Scientist: The target is a DUF305 domain-containing protein from Methylobacterium, or possibly one domain of it. The site lies along its helices, and the design is a 73-residue minibinder.

Target sequence: MKSDAEDDASTREFKVADSAMMRDMDIPSTGDPEVDFHAHMIPHHNGAVAMAGVALKHAKDPATKAMAPKIVAAQATEISDMEAWLTRHGK

Starting binder: MTQEEKRERLAELFFAEARATTREMVAYIRKVGRKEGMTQAEINRAVRMFKRAFAKANRRYLAEMLRKFDEAA

Co-folded model of the target and the binder:
Amino acid sequence: MKSDAEDDASTREFKVADSAMMRDMDIPSTGDPEVDFHAHMIPHHNGAVAMAGVALKHAKDPATKAMAPKIVAAQATEISDMEAWLTRHGK
Amino acid sequence: MTQEEKRERLAELFFAEARATTREMVAYIRKVGRKEGMTQAEINRAVRMFKRAFAKANRRYLAEMLRKFDEAA
């Protein structure tokens, strides 16, 4: 395992995506499970989409490169639905 | 090349690669979306969402790459 100073580009980008996702998910719970589900899952999915981009950029394995856009397509629809739910409920 | 010129070259290459990756992902999303039976509206939204998320991520990636470059100088 490389130290942080020796990270190659893909490792660096995955670490940044991980950290950003965890920071974006650090949202206080309201106690309303419907609100909390939507508010926490959106940043989770945005992080997954970012990681799919890293995978497409750096991976050479065809199966890995094919998986990335499947993840993006599915999660983009889910993000859209979750954002609409929050808007409809004034959140 | 000066350190500043190297820094600018790194940023240019980073963005060129990011643009190429974005085009490739968009093409894949459209292909996968058609295969999975997504409507054109759903596909277009997935593409827009990816572009937004990936552009934000890339600004973060570039900032970290340049920070490491500056530290090594």

Colleague: The structures and every effect on binding here come from computation, not experiment. Each mutant of the binder is compared with the parent sequence, the best design up to that point.

Scientist: Is Glu17Ile, in the binder's first helix, harmful or helpful?

Colleague: Harmful, the model suggests. Both side chains rest against target Lys57, but isoleucine lacks the negative charge that presumably suits a lysine neighbor.

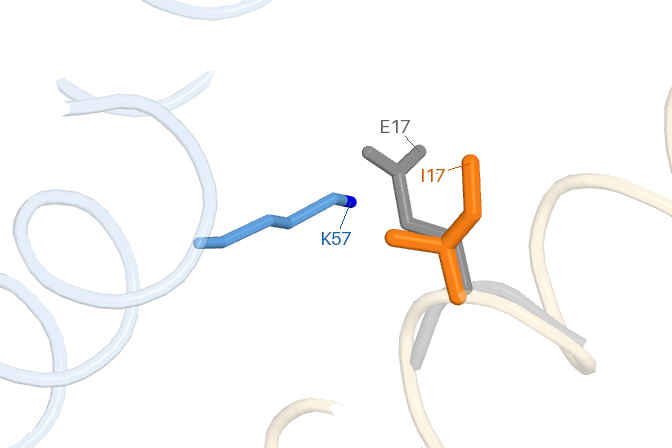
Glu17Ile beside target Lys57, with the old side chain gray, the new one orange and target residues blue. Throughout, dashed lines are the polar contacts of just the one model drawn; a bond that most other predictions lack is treated as absent in the text.

Scientist: After Thr21Ile, one turn along, how well does this binder bind?

Colleague: Less well than before, by prediction. Isoleucine keeps threonine's contact with target Lys57 and also reaches Leu56, so the contacts don't explain the loss.

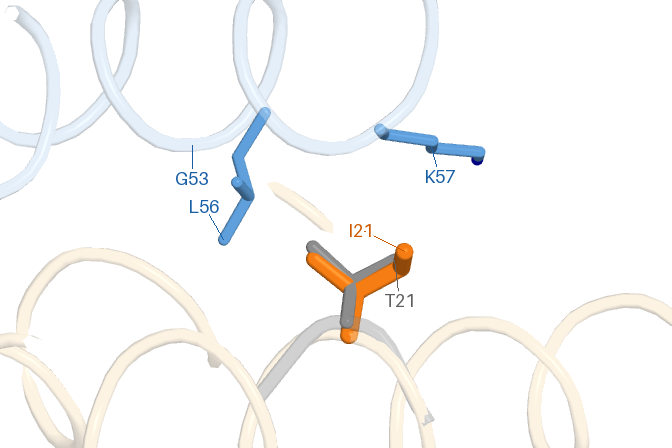
Thr21Ile with target Gly53, Leu56 and Lys57.

Scientist: Explain briefly how Glu24Asp changes binding.

Colleague: It leaves predicted binding about as is. The shorter aspartate loses the salt bridge to target Lys65 and only grazes Leu56, so that bridge seems dispensable. The parent keeps Glu24.

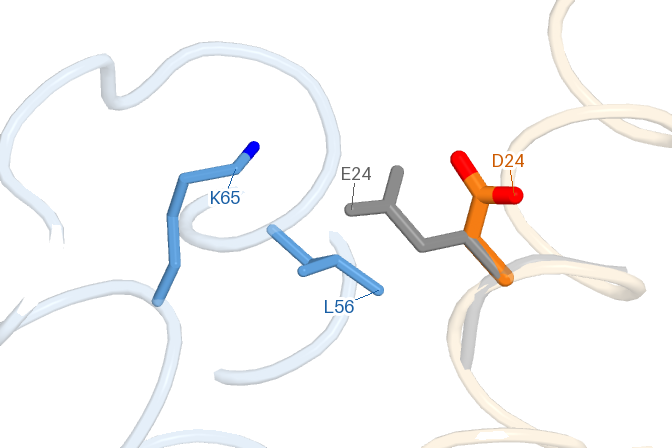
Glu24Asp with target Leu56 and Lys65.

Scientist: What are Tyr61Met and Met65Leu, together in the second helix, likely to do to binding?

Colleague: Enhance it, the model predicts, and both enter the parent sequence. Met61 keeps tyrosine's contacts with target Glu13, Val16 and Val54 but not Ala17, while Leu65 largely withdraws from target Arg12. Binder Phe50 gains contact with target Gly53. The helix may sit more snugly, but neither substitution can be credited alone.

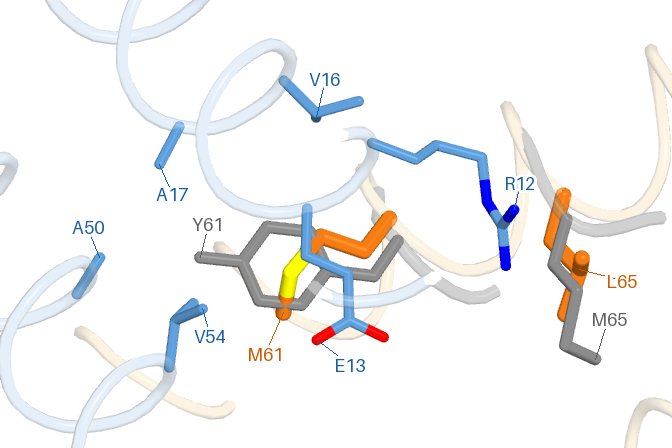
Tyr61Met and Met65Leu with target Arg12, Glu13, Val16, Ala17 and Val54.

Scientist: State how Thr21Pro with Ile29Val alters the interaction.

Colleague: The modelled interaction is diminished. Pro21 still meets target Lys57, and Val29 adds target Ala73 to Val72. However, binder Glu17 loses a salt bridge that it makes with Lys57 in this parent, and binder Val32 and Met38 lose contacts. Proline may distort the first helix, though the valine could also contribute.

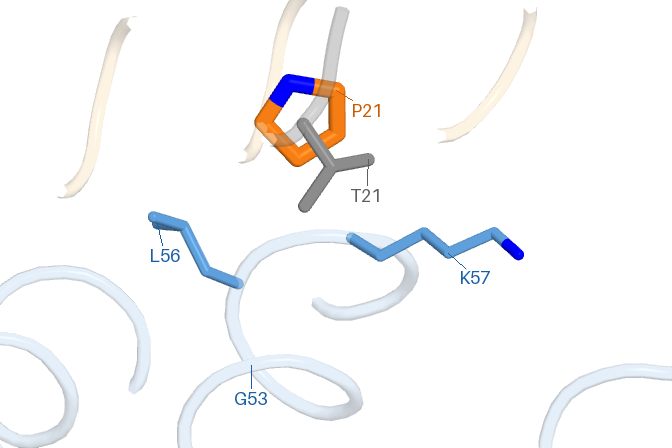
Thr21Pro with target Gly53, Leu56 and Lys57.

Scientist: Is the effect of Arg45Ala on affinity positive, negative, or null?

Colleague: Roughly null, as computed. This second-helix arginine only brushes target Ser80 in the parent, and alanine makes no lasting contact, so there seems little to lose. Arg45 stays.

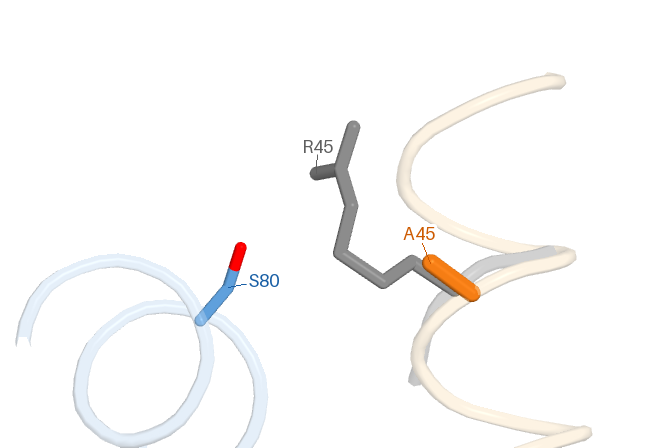
Arg45Ala beside target Ser80.

Scientist: Is Met25Phe, in the first helix, harmful or helpful?

Colleague: Harmful, according to the prediction. Methionine nestles among target Ala52, Leu56, Ala68, Pro69 and Val72. Phenylalanine keeps these and adds Gly53, but binder Thr21, Tyr28 and Val32 lose contacts while the second helix gains some. The rigid ring may prop the first helix away from a patch that a flexible chain fits.

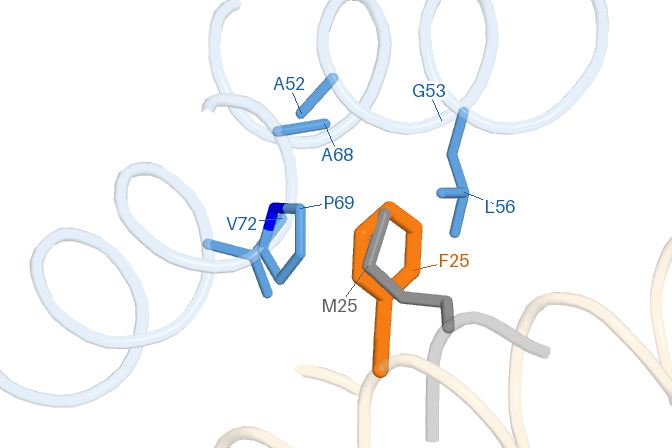
Met25Phe with target Ala52, Gly53, Leu56, Ala68, Pro69 and Val72.

Scientist: After Arg45Glu, how well does the binder bind?

Colleague: Far less well, the model expects. Glutamate finds no stable partner in place of the light touch on target Ser80. The binder shifts, and its Thr21, Met25 and Ile29 lose contacts. Since alanine is tolerated, the added negative charge is the likelier problem, perhaps because target Glu83 lies a turn from Ser80.

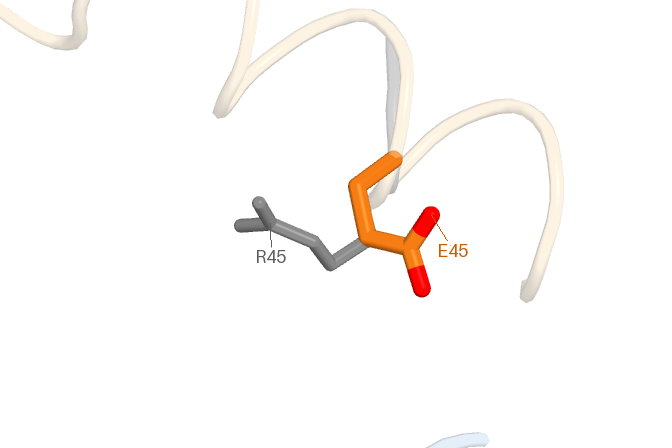
Arg45Glu with the old binder superimposed, and no target residue near enough to be drawn.

Scientist: How do Glu17Gln and Ala46Arg together change binding?

Colleague: They erode predicted binding severely. Gln17 still touches target Lys57 but loses the salt bridge. Ala46, in the second helix, sits lightly against target Val72, Ala73 and Ala76, whereas arginine holds no contact, and the binder moves. There may be no room for so long a side chain, but the two effects can't be separated.

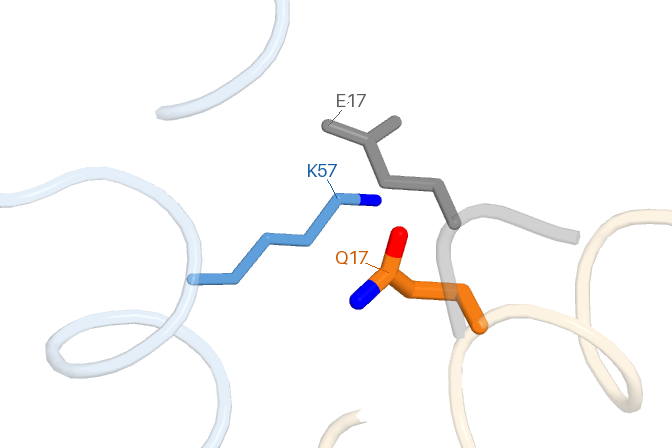
Glu17Gln beside target Lys57.

Scientist: What's Arg60Gln, in the second helix, likely to do?

Colleague: Likely enhance modelled binding, so it joins the parent sequence. Arginine lies against target Ala20 and forms a salt bridge with Asp24, while glutamine just skims Val16, Ala20 and Arg23. Binder Lys68 gains a hydrogen bond to the backbone of target Asp4. Removing a positive charge near Arg23 may outweigh the lost bridge.

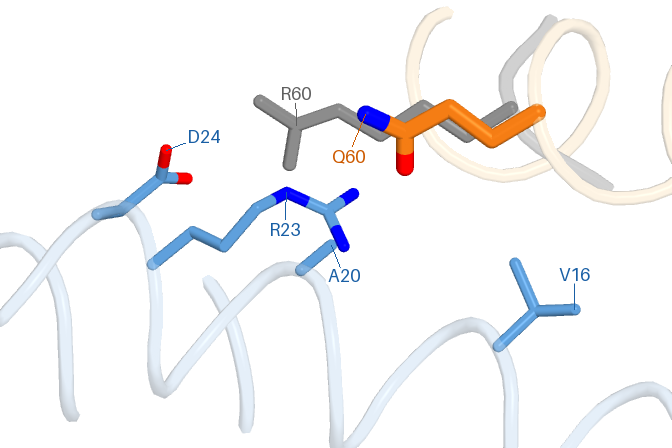
Arg60Gln with target Val16, Ala20, Arg23 and Asp24.

Scientist: How does Ala57Pro alter the interaction?

Colleague: The predicted interaction is greatly diminished. Proline presses on target Ala50, which alanine only grazes, and binder Met49 loses target Val49. Proline cannot donate a backbone hydrogen bond, so it plausibly kinks the second helix mid-interface.

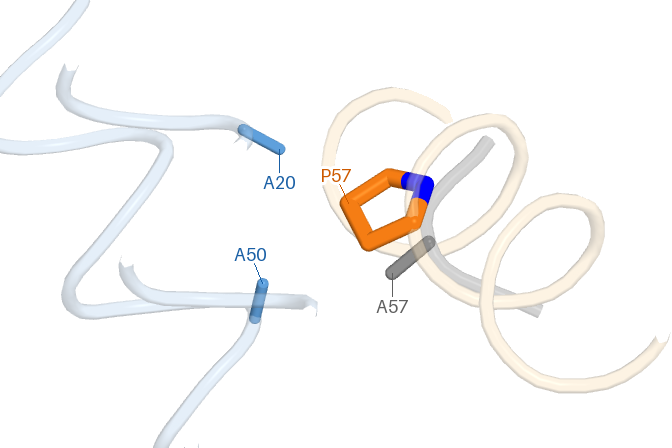
Ala57Pro with target Ala20 and Ala50.

Scientist: Is the effect of Met61Phe positive, negative, or null?

Colleague: About null in the model. The ring keeps methionine's contacts with target Glu13, Val16 and Val54 and adds Ala17. This spot seems to accept either nonpolar shape, and Met61 remains.

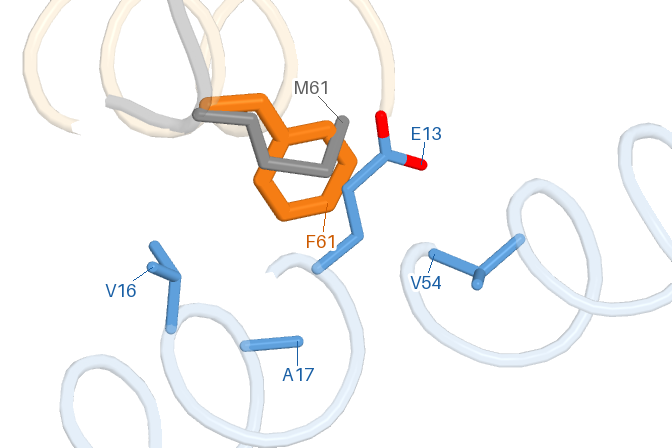
Met61Phe with target Glu13, Val16, Ala17 and Val54.

Scientist: Are Phe54Ile and Glu64Arg, both in the second helix, harmful or helpful together?

Colleague: Very harmful, apparently: the prediction no longer places the binder with any confidence. In the parent, Phe54 covers target Gly53, and Glu64 lies against target Arg12 and Val16. Losing a flat ring over glycine could hurt, as could setting arginine beside arginine, but there are no reliable new contacts to judge by.

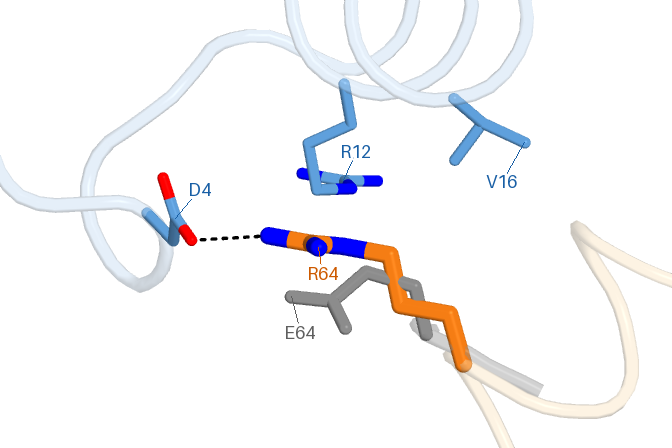
Glu64Arg with target Asp4, Arg12 and Val16.

Scientist: After Tyr28Arg, in the first helix, how well does it bind?

Colleague: Better than before, by prediction, and the parent sequence takes it on. Arginine keeps tyrosine's contacts with target Leu56 and Pro69, and it also lies along target Lys65 and hydrogen-bonds to its backbone. That bond may outweigh both the neighboring like charge and the loss of binder Glu17's salt bridge.

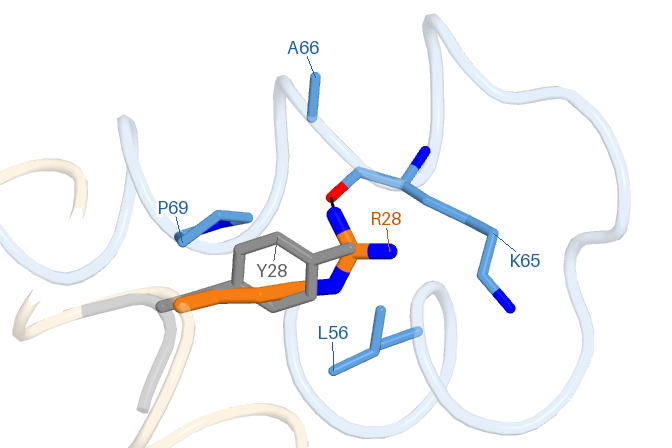
Tyr28Arg with target Leu56, Lys65, Ala66 and Pro69.

Scientist: How does Glu64Pro change binding?

Colleague: It leaves computed binding much as is, and isn't kept. Proline touches target Arg12 and Val16 just as glutamate does. Nearer the helix's end than position 57, it may disturb less of the interface.

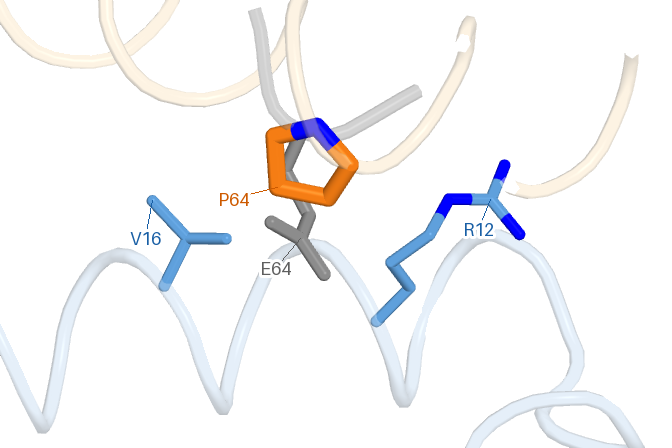
Glu64Pro with target Arg12 and Val16.

Scientist: What's Glu64Asp likely to do?

Colleague: Likely next to nothing, the model says. Aspartate keeps target Val16 but falls short of Arg12. Together with the proline result, this suggests neither glutamate's reach nor its charge is essential. Glu64 stays.

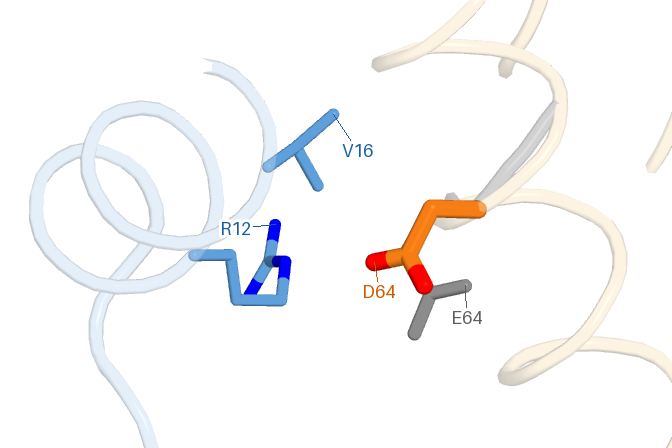
Glu64Asp with target Arg12 and Val16.

Scientist: State how Met49Leu, in the second helix, alters the interaction.

Colleague: It leaves the predicted interaction essentially unaltered, so Met49 is retained. Leucine holds on to target Ala76 and Ile79 and trades Ser80 for Val49, apparently an even exchange on this nonpolar patch.

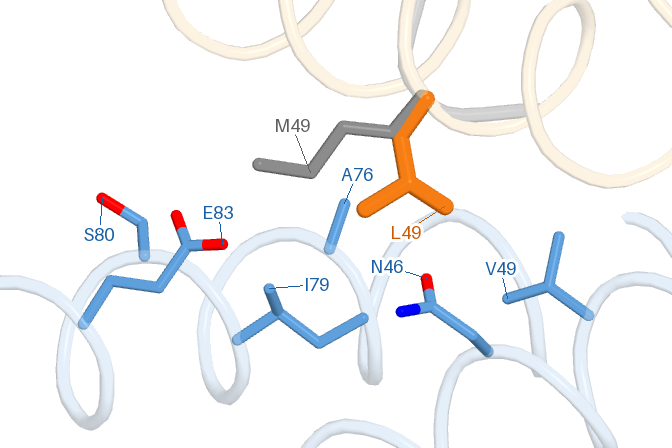
Met49Leu with target Val49, Ala76, Ile79 and Ser80.

Scientist: Which design is best overall?

Colleague: The one carrying Tyr28Arg, Arg60Gln, Tyr61Met and Met65Leu. It is predicted to bind far better than the starting binder, with a confidently modelled interface.

Final binder: MTQEEKRERLAELFFAEARATTREMVARIRKVGRKEGMTQAEINRAVRMFKRAFAKANRQMLAELLRKFDEAA

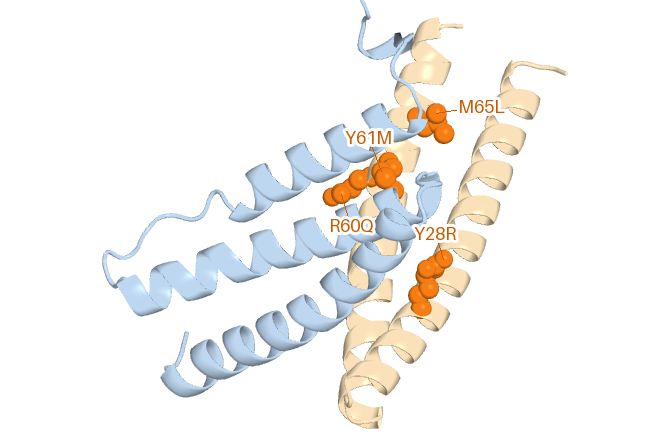
The final complex, with the target pale blue, the binder pale orange and side chains that differ from the start as orange spheres.

Scientist: So what does this target want from a binder?

Colleague: The predictions favor two intact helices laying nonpolar side chains on a surface rich in small residues. Binder Met25, better flexible than aromatic, covers the patch around target Leu56, Pro69 and Val72, with Ile29 alongside. Binder Phe50 and Phe54 lie over target Gly53. Methionine or leucine at binder position 49 suits target Ala76 and Ile79, and methionine or phenylalanine at 61 suits target Val16 and Val54.

Around that core, they favor binder Glu17 and Thr21 beside target Lys57, Arg28 reaching the backbone of target Lys65, and neutral Gln60 near target Arg23. Salt bridges from binder positions 24 and 60 appear expendable.

In the binder, they disfavor isoleucine at 17 or 21, phenylalanine at 25, glutamate at 45 and proline at 57. Pro21 with Val29, Gln17 with Arg46, and Ile54 with Arg64 are also best avoided, though the evidence applies only to each pair.